Engineer: What surface does this nanobody cover?

Analyst: A patch made mostly of loops on a DUF1667 domain-containing protein from Clostridiaceae. All structures and binding effects here are computed, not measured, and may be mistaken.

Engineer: Numbering runs sequentially along each chain, with no antibody scheme. The target is: MECKKLICIGCPKGCELTVFLDGKQVTKVEGNHCKKGAAYGEKEVTAPTRIVTSTVPVLEGEIPVVPVKTAFDIPKDKILACVQALKNVKVTAPVEIGDVIVHDIVHTGVDVVATKKIRVNATKKYLYKEL

The starting nanobody is: EVQLVESGGGLVQAGGSLRLSCAASGRTFRRLTVGWFRQAPGKERTFVARIYRNGSITYYADSVKGRFTISRDNAKNTVYLQMNSLKPEDTAIYYCAARHVVIYEDGPPYWGQGTQVTVSS

The predicted pose of the binder on its target:
């Protein structure tokens, strides 16, 4: 039997939870003041999710990269795939906060969005056949 | 996917004016950088003008600066090229091209079919 401790974010009390496991099966959650805390504890140990942050190259930008994040949590077991998918993505300035950079990252239903405005660098132009 | 349709080409005397239009289909017009290119007979396609998605940033080839103006109307999903003081050397097929702000490795720019502009002396 294994136990894990975590802080419930399901209500303003911030209960300290103890989640008991037998293998992969949650057997008990203690320390919660309401049903939301018990559900949170079970979900967190069985189906964890996270926000992923990263950077993406920016062409013609005053800064050559833009920070990005997943708009919502994604399953923890998809984090590596998400990071790998972002390695092949580039953007062109200008970039606005909230711009969708990747739609439906790794089949999560969650978009990856820009978190910083990046202006065009006026001294760098595409002059020839590039758009 | 974006489809681009040029219009407004034709025959005009030197010193005259034309306005080319590039109508874009699809829901992503506001996210497009749009440009005009031209190809004269027997020559390679060359850059004419570019307008970024924010509309206030434009670039022009030296050969057209002061004579041509690129603009966009987001309500009509259309980019315009106003061509003034036309010269015979402006004779070419004019192409509209567009690119998303996001570049996927397999996502080349979109091109229209072109519209002929002929400037007679």
């Amino acid at each position: 039997m294994e136990c894990k401790k975590l802080i419930c974010i399901g209500c303003p009390k911030g209960c300290e939870l103890t989640v008991f496991l037998d293998g992969k099966q949650v057997t008990k959650v203690e320390g919660n003041h309401c049903k939301k805390g018990a559900a949170y504890g079970e979900k967190e140990v069985t189906a964890p999710t996270r926000i992923v942050t990263s950077t993406v190259p920016v062409l013609e930008g005053e800064i050559p990269v833009v920070p990005v994040k997943t708009a919502f949590d994604i399953p923890k077991d998809k984090i590596l795939a998400c990071v790998q998918a972002l390695k092949n993505v580039k953007v062109t300035a200008p970039v606005e906060i909230g711009d969708v950079i990747v739609h439906d990252i790794v089949h999560t239903g969650v978009d990856v969005v820009a978190t910083k405005k990046i202006r065009v660098n006026a001294t760098k132009k595409y002059l020839y056949k590039e758009l | 996917e974006v489809q681009l349709v040029e219009s407004g080409g034709g025959l005009v005397q030197a010193g005259g004016s034309l306005r080319l239009s590039c109508a874009a289909s699809g829901r992503t017009f506001r996210r497009l950088t749009v440009g005009w290119f031209r190809q004269a007979p027997g020559k390679e396609r060359t850059f004419v003008a570019r307008i970024y998605r924010n509309g206030s940033i434009t670039y022009y080839a030296d050969s057209v600066k002061g004579r041509f103006t690129i603009s966009r109307d987001n309500a009509k999903n259309t980019v315009y090229l106003q061509m003034n003081s036309l010269k015979p050397e402006d004779t070419a097929i004019y192409y509209c091209a567009a690119r998303h702000v996001v570049i996927y490795e397999d996502g080349p720019p979109y091109w229209g079919q072109g519209t002929q502009v002929t400037v007679s002396s």

Is Y59E, in CDR2, an upgrade?

Analyst: No, more of a predicted sidegrade, so the start remains the working design. Neither version docks convincingly, leaving no contacts to compare.

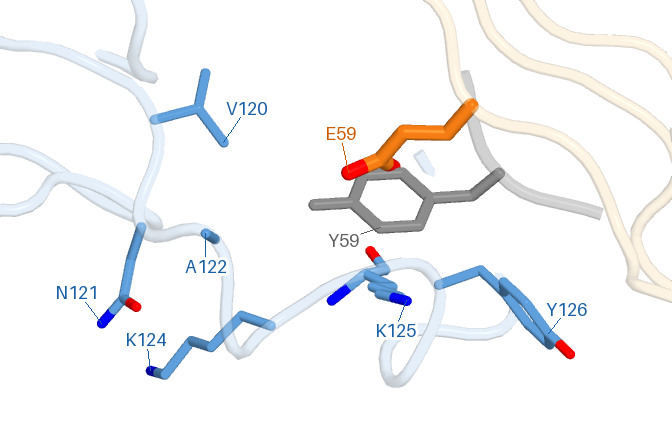
Y59E near target Val120, Asn121 and Lys124, with the old side chain gray, the new orange and target residues blue. Throughout, dashed lines are the polar contacts of just the one model drawn; some don't hold up in repeat predictions, and the text doesn't count them.

Engineer: Would Y59F with V102L, in CDR3, make a stronger or weaker binder?

Analyst: Weaker, by prediction. One removes a hydroxyl and the other adds a carbon, but without a reliable pose the cause is unclear.

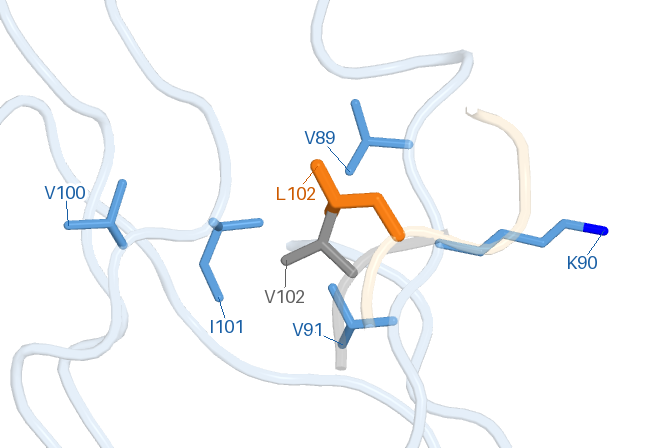
V102L near target Val89, Val91 and Ile101.

Engineer: Which direction does binding move with R53N and Y59R?

Analyst: Downward, in the model. The pair relocates a positive charge within CDR2, and the placement stays too uncertain to explain the loss.

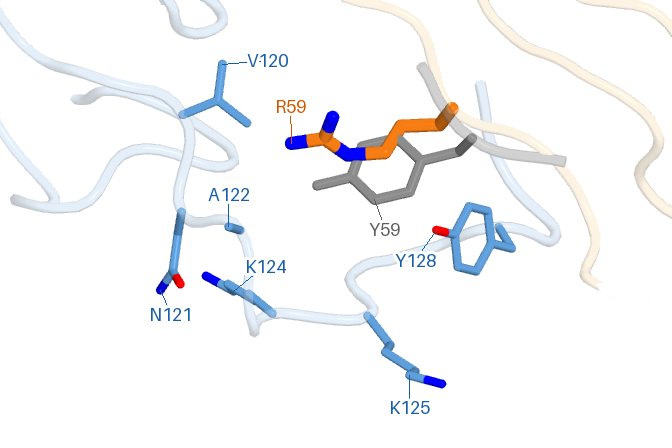
Y59R near target Asn121, Ala122 and Tyr128.

Engineer: Briefly: Y59N plus R99G, and binding?

Analyst: They are predicted to impair it. CDR2 loses a ring and CDR3 a charge, again with no dependable contacts to interpret.

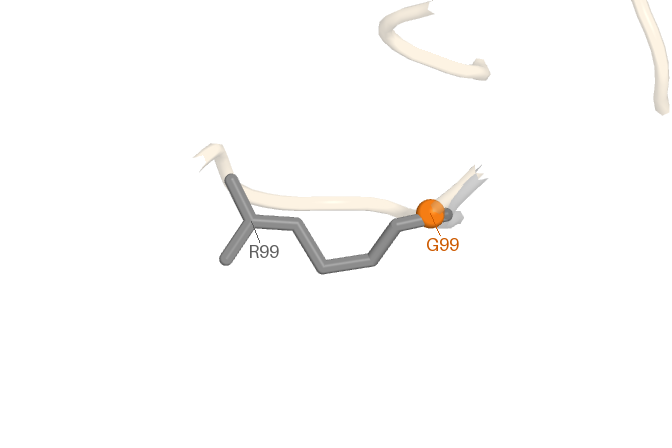
R99G, with the old binder laid onto the new pose and no target residue close enough to draw.

Engineer: Give a verdict on I57Y with Y59R: tighter, looser or the same?

Analyst: Tighter, as computed, and this becomes the working design. A credible pose appears: in CDR2, Tyr57 rests on target Pro94 and Val120, while Arg59 hydrogen-bonds to the backbone of target Asn121 and touches Ala122. An aromatic ring plausibly suits that nonpolar patch. Arg59 also appears in a losing pair, though, and neither mutation is tested alone.

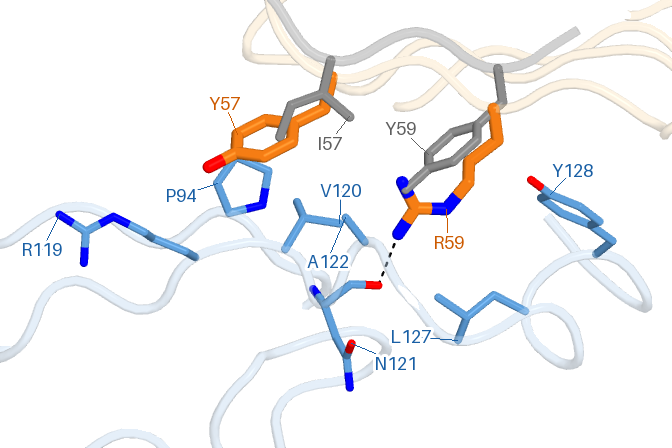
I57Y and Y59R near target Pro94, Val120, Asn121 and Ala122.

Engineer: Are V102G and Y104E likely to strengthen binding?

Analyst: No, they are predicted to weaken it greatly. Binder Val102 lies against target Val91 and Ile101, and binder Tyr104 against target Val89. With glycine and glutamate the pose becomes unreliable, probably because CDR3 no longer covers this hydrophobic stretch.

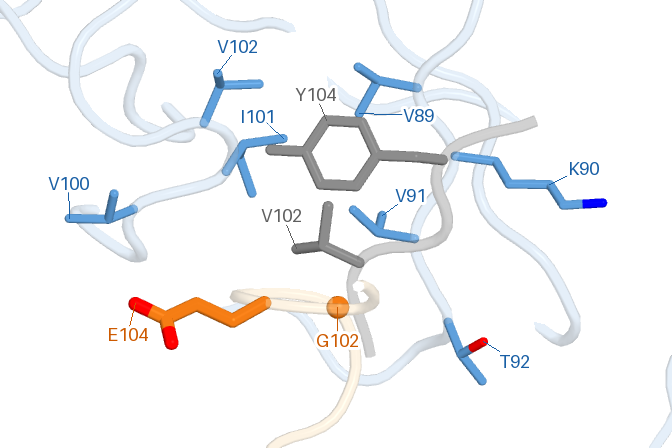
V102G and Y104E near target Val89, Val91 and Ile101.

Engineer: Is R59Y with I103E an upgrade?

Analyst: No, a large predicted downgrade, with no settled pose. Tyrosine replaces the arginine that bonds to target Asn121. Binder Ile103 pairs backbones with target Lys90 and leans against it; glutamate might complement the lysine's charge, but may pack less well. Either mutation could be responsible.

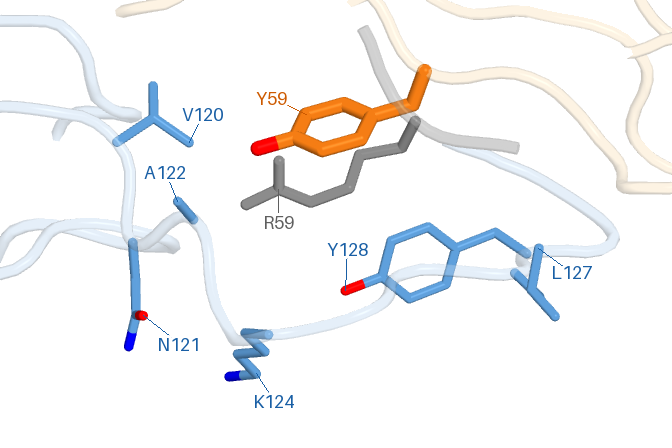
R59Y near target Asn121, Ala122 and Tyr128.

Engineer: If V34D were made in CDR1, would you call the result stronger or weaker?

Analyst: Weaker, in the prediction. Binder Val34 only grazes target Leu131, so that contact hardly explains why docking turns uncertain. This position usually faces a nanobody's core, where a charge could disturb the fold.

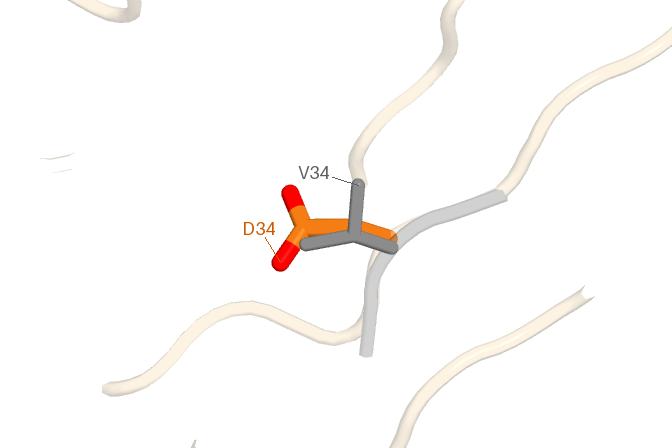
V34D, with no target residue close enough to draw.

Engineer: Which way does binding move with G35M and A98L?

Analyst: Sharply downward, as modelled. Gly35 in CDR1 and Ala98 in CDR3 both just brush target Leu131, and the variant has no trustworthy placement. Larger side chains may crowd that leucine or the binder's own interior.

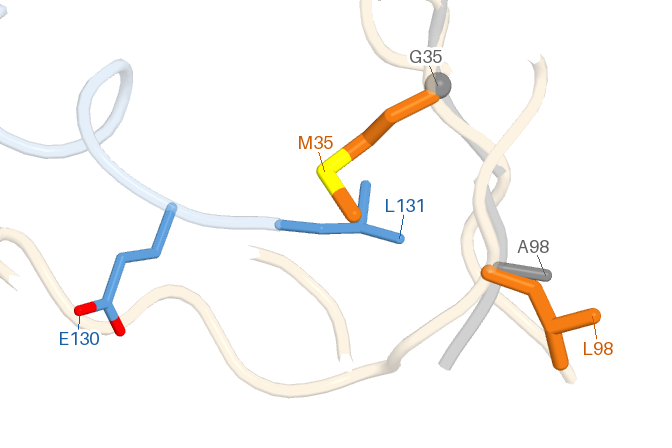
G35M and A98L near target Glu130 and Leu131, with the variant laid onto the earlier pose.

Engineer: Briefly: Y57L plus R59L, and binding?

Analyst: Little predicted effect, so Tyr57 and Arg59 stay. Binder Leu57 keeps target Val120 but not Pro94, and binder Leu59 trades the hydrogen bond for packing against target Leu127 and Tyr128. Target Glu60 switches its salt bridge from binder Arg50 to Arg99, while binder Glu105 loses a backbone bond to target Asn88. Gains and losses seem to cancel.

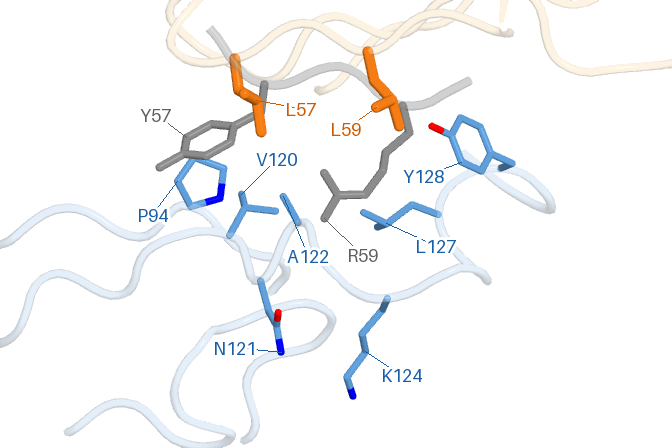
Y57L and R59L near target Val120, Leu127 and Tyr128.

Engineer: Your verdict on V102L with Y104F: tighter, looser or the same?

Analyst: Much looser, by prediction. Both stay hydrophobic, yet the fit against target Val89, Val91 and Ile101 gives way to an uncertain pose. Valine's compact shape, tyrosine's hydroxyl or both may matter.

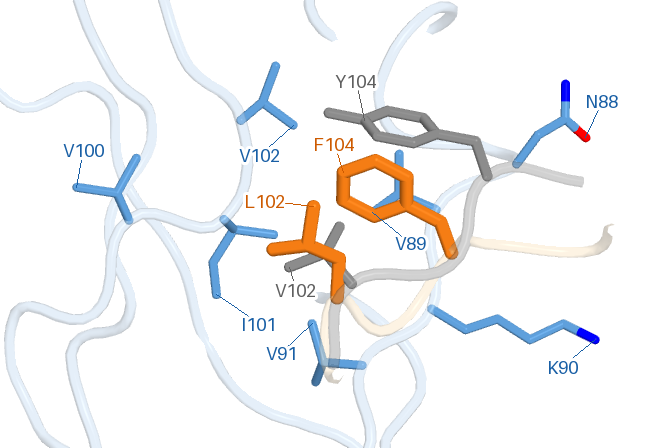
V102L and Y104F near target Val89, Val91 and Ile101, with the variant laid onto the earlier pose.

Engineer: Are G35I and Y52N likely to strengthen binding?

Analyst: No, expect it to be far weaker, with no clear docking. Tyr52 in CDR2 hydrogen-bonds to target Glu60 and covers Pro94 and Val120, a span asparagine probably cannot match. Isoleucine also adds bulk near target Leu131.

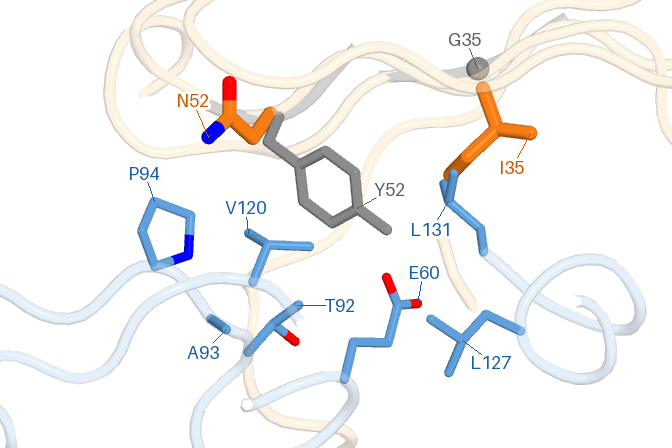
G35I and Y52N near target Glu60, Pro94 and Leu131, with the variant laid onto the earlier pose.

Engineer: Is Y52D with R99N an upgrade?

Analyst: No, a steep computed downgrade that leaves the pose in doubt. Aspartate removes the ring and may repel target Glu60. Binder Arg99 lies along the target's terminal Leu131 and bonds to its backbone, which asparagine may be too short to reach.

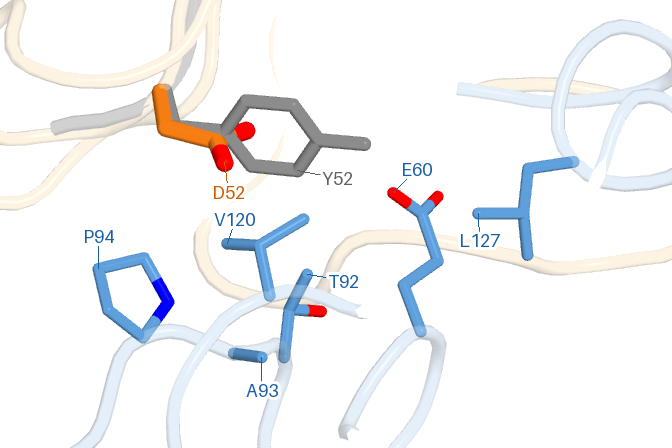
Y52D near target Glu60, Pro94 and Val120, with the variant laid onto the earlier pose.

Engineer: Would T33I, in CDR1, give a stronger or weaker binder?

Analyst: Stronger, the model says, and it joins the working design. Binder Thr33 touches target Leu131, whereas Ile33 meets target Thr92. Binder Arg99 gains a hydrogen bond to that threonine, and binder Phe47 and Arg50 reach target Tyr126. The larger, nonpolar side chain may seat the whole face better.

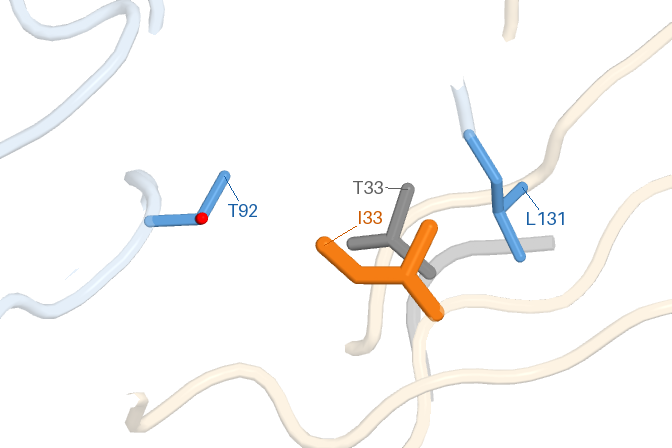
T33I near target Thr92 and Leu131.

Engineer: Which direction does binding move with V101K, in CDR3?

Analyst: Downward, as predicted. Lysine keeps valine's backbone pairing with target Thr92 and adds a salt bridge to target Asp99 and a hydrogen bond to the Pro94 backbone. However, binder Tyr52 loses packing with target Glu60 and Val120, as does binder Arg50 with target Tyr126. Those losses may outweigh the local gains.

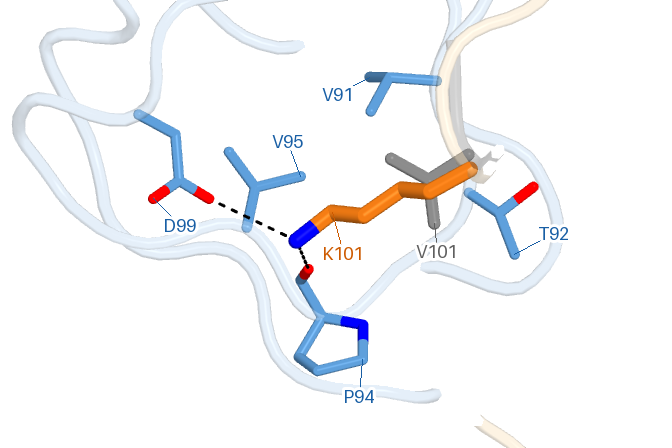
V101K near target Thr92, Pro94 and Asp99.

Engineer: Briefly: I33V plus Y52S, and binding?

Analyst: They impair it severely in the prediction, and no firm pose remains. Valine shortens the side chain touching target Thr92, and serine removes the ring spanning target Glu60, Thr92, Pro94 and Val120. Every design replacing Tyr52 falls far, although each carries a second mutation.

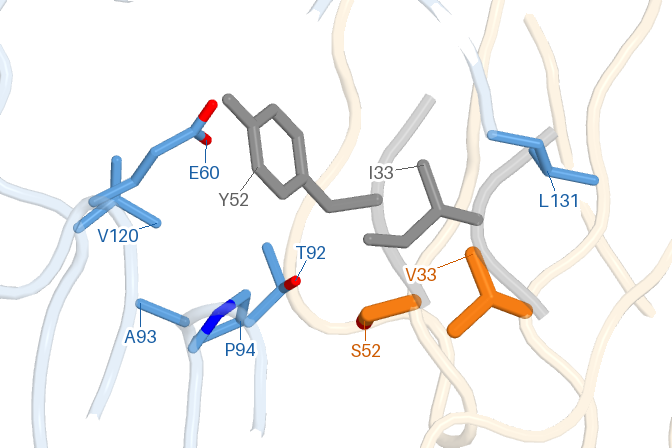
I33V and Y52S near target Glu60, Thr92, Pro94 and Val120.

Engineer: Give a verdict on I33L with E105R: tighter, looser or the same?

Analyst: Tighter, as modelled, and both are kept. Binder Leu33 contacts target Leu131 instead of Thr92. In CDR3, Glu105 only skims target Asn88, and Arg105 finds no lasting partner. Binder Phe37, Arg50 and Asp62 gain contacts with target Glu130, Tyr128 and Lys125 respectively, while packing against target Tyr126 and a salt bridge from binder Arg59 to target Glu60 disappear. A better fit to the target's tail may explain the gain, but neither mutation can be credited alone.

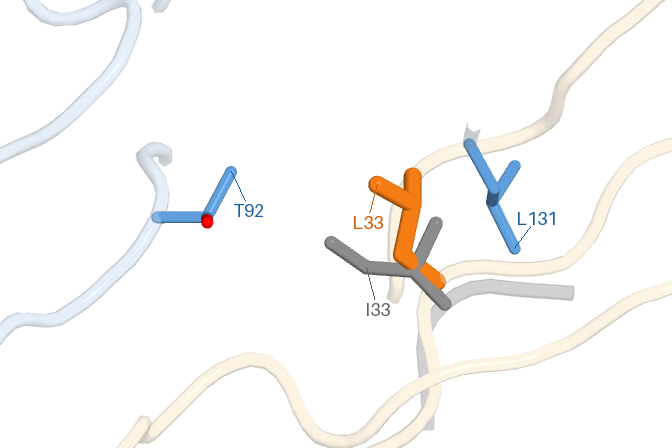
I33L near target Thr92 and Leu131.

Engineer: Which design is best overall?

Analyst: That one, carrying T33L, I57Y, Y59R and E105R. It is predicted to bind far better than the start, with moderate confidence in its interface. Its sequence is: EVQLVESGGGLVQAGGSLRLSCAASGRTFRRLLVGWFRQAPGKERTFVARIYRNGSYTRYADSVKGRFTISRDNAKNTVYLQMNSLKPEDTAIYYCAARHVVIYRDGPPYWGQGTQVTVSS

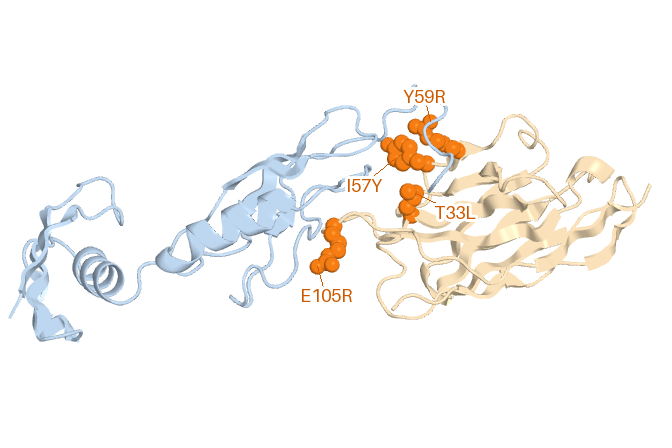
The final complex, with the target pale blue, the binder pale orange and side chains differing from the start as orange spheres.

Engineer: So what does this target want from a binder?

Analyst: The predictions favor a CDR3 that pairs backbones with it, Val101 with target Thr92 and Ile103 with target Lys90. Alongside, compact binder Val102 and aromatic Tyr104 cover hydrophobic residues, the tyrosine also bonding to the backbone of target Ile101. In CDR2 they favor Tyr52 and Tyr57 over target Pro94 and Val120, Arg50 and Tyr52 engaging target Glu60, and Arg59 reaching the target backbone, though leucines at 57 and 59 together do comparably. At the target's tail, they favor a sizeable aliphatic residue at binder position 33, the long Arg99, and framework rings Phe37 and Phe47.

They disfavor a charge at binder position 34 and lysine at 101, despite its extra contacts. On the weaker evidence of paired mutations, they also disfavor bulk at 35 and 98, small polar residues at 52, shortening Arg99, and even conservative changes within 102 to 104.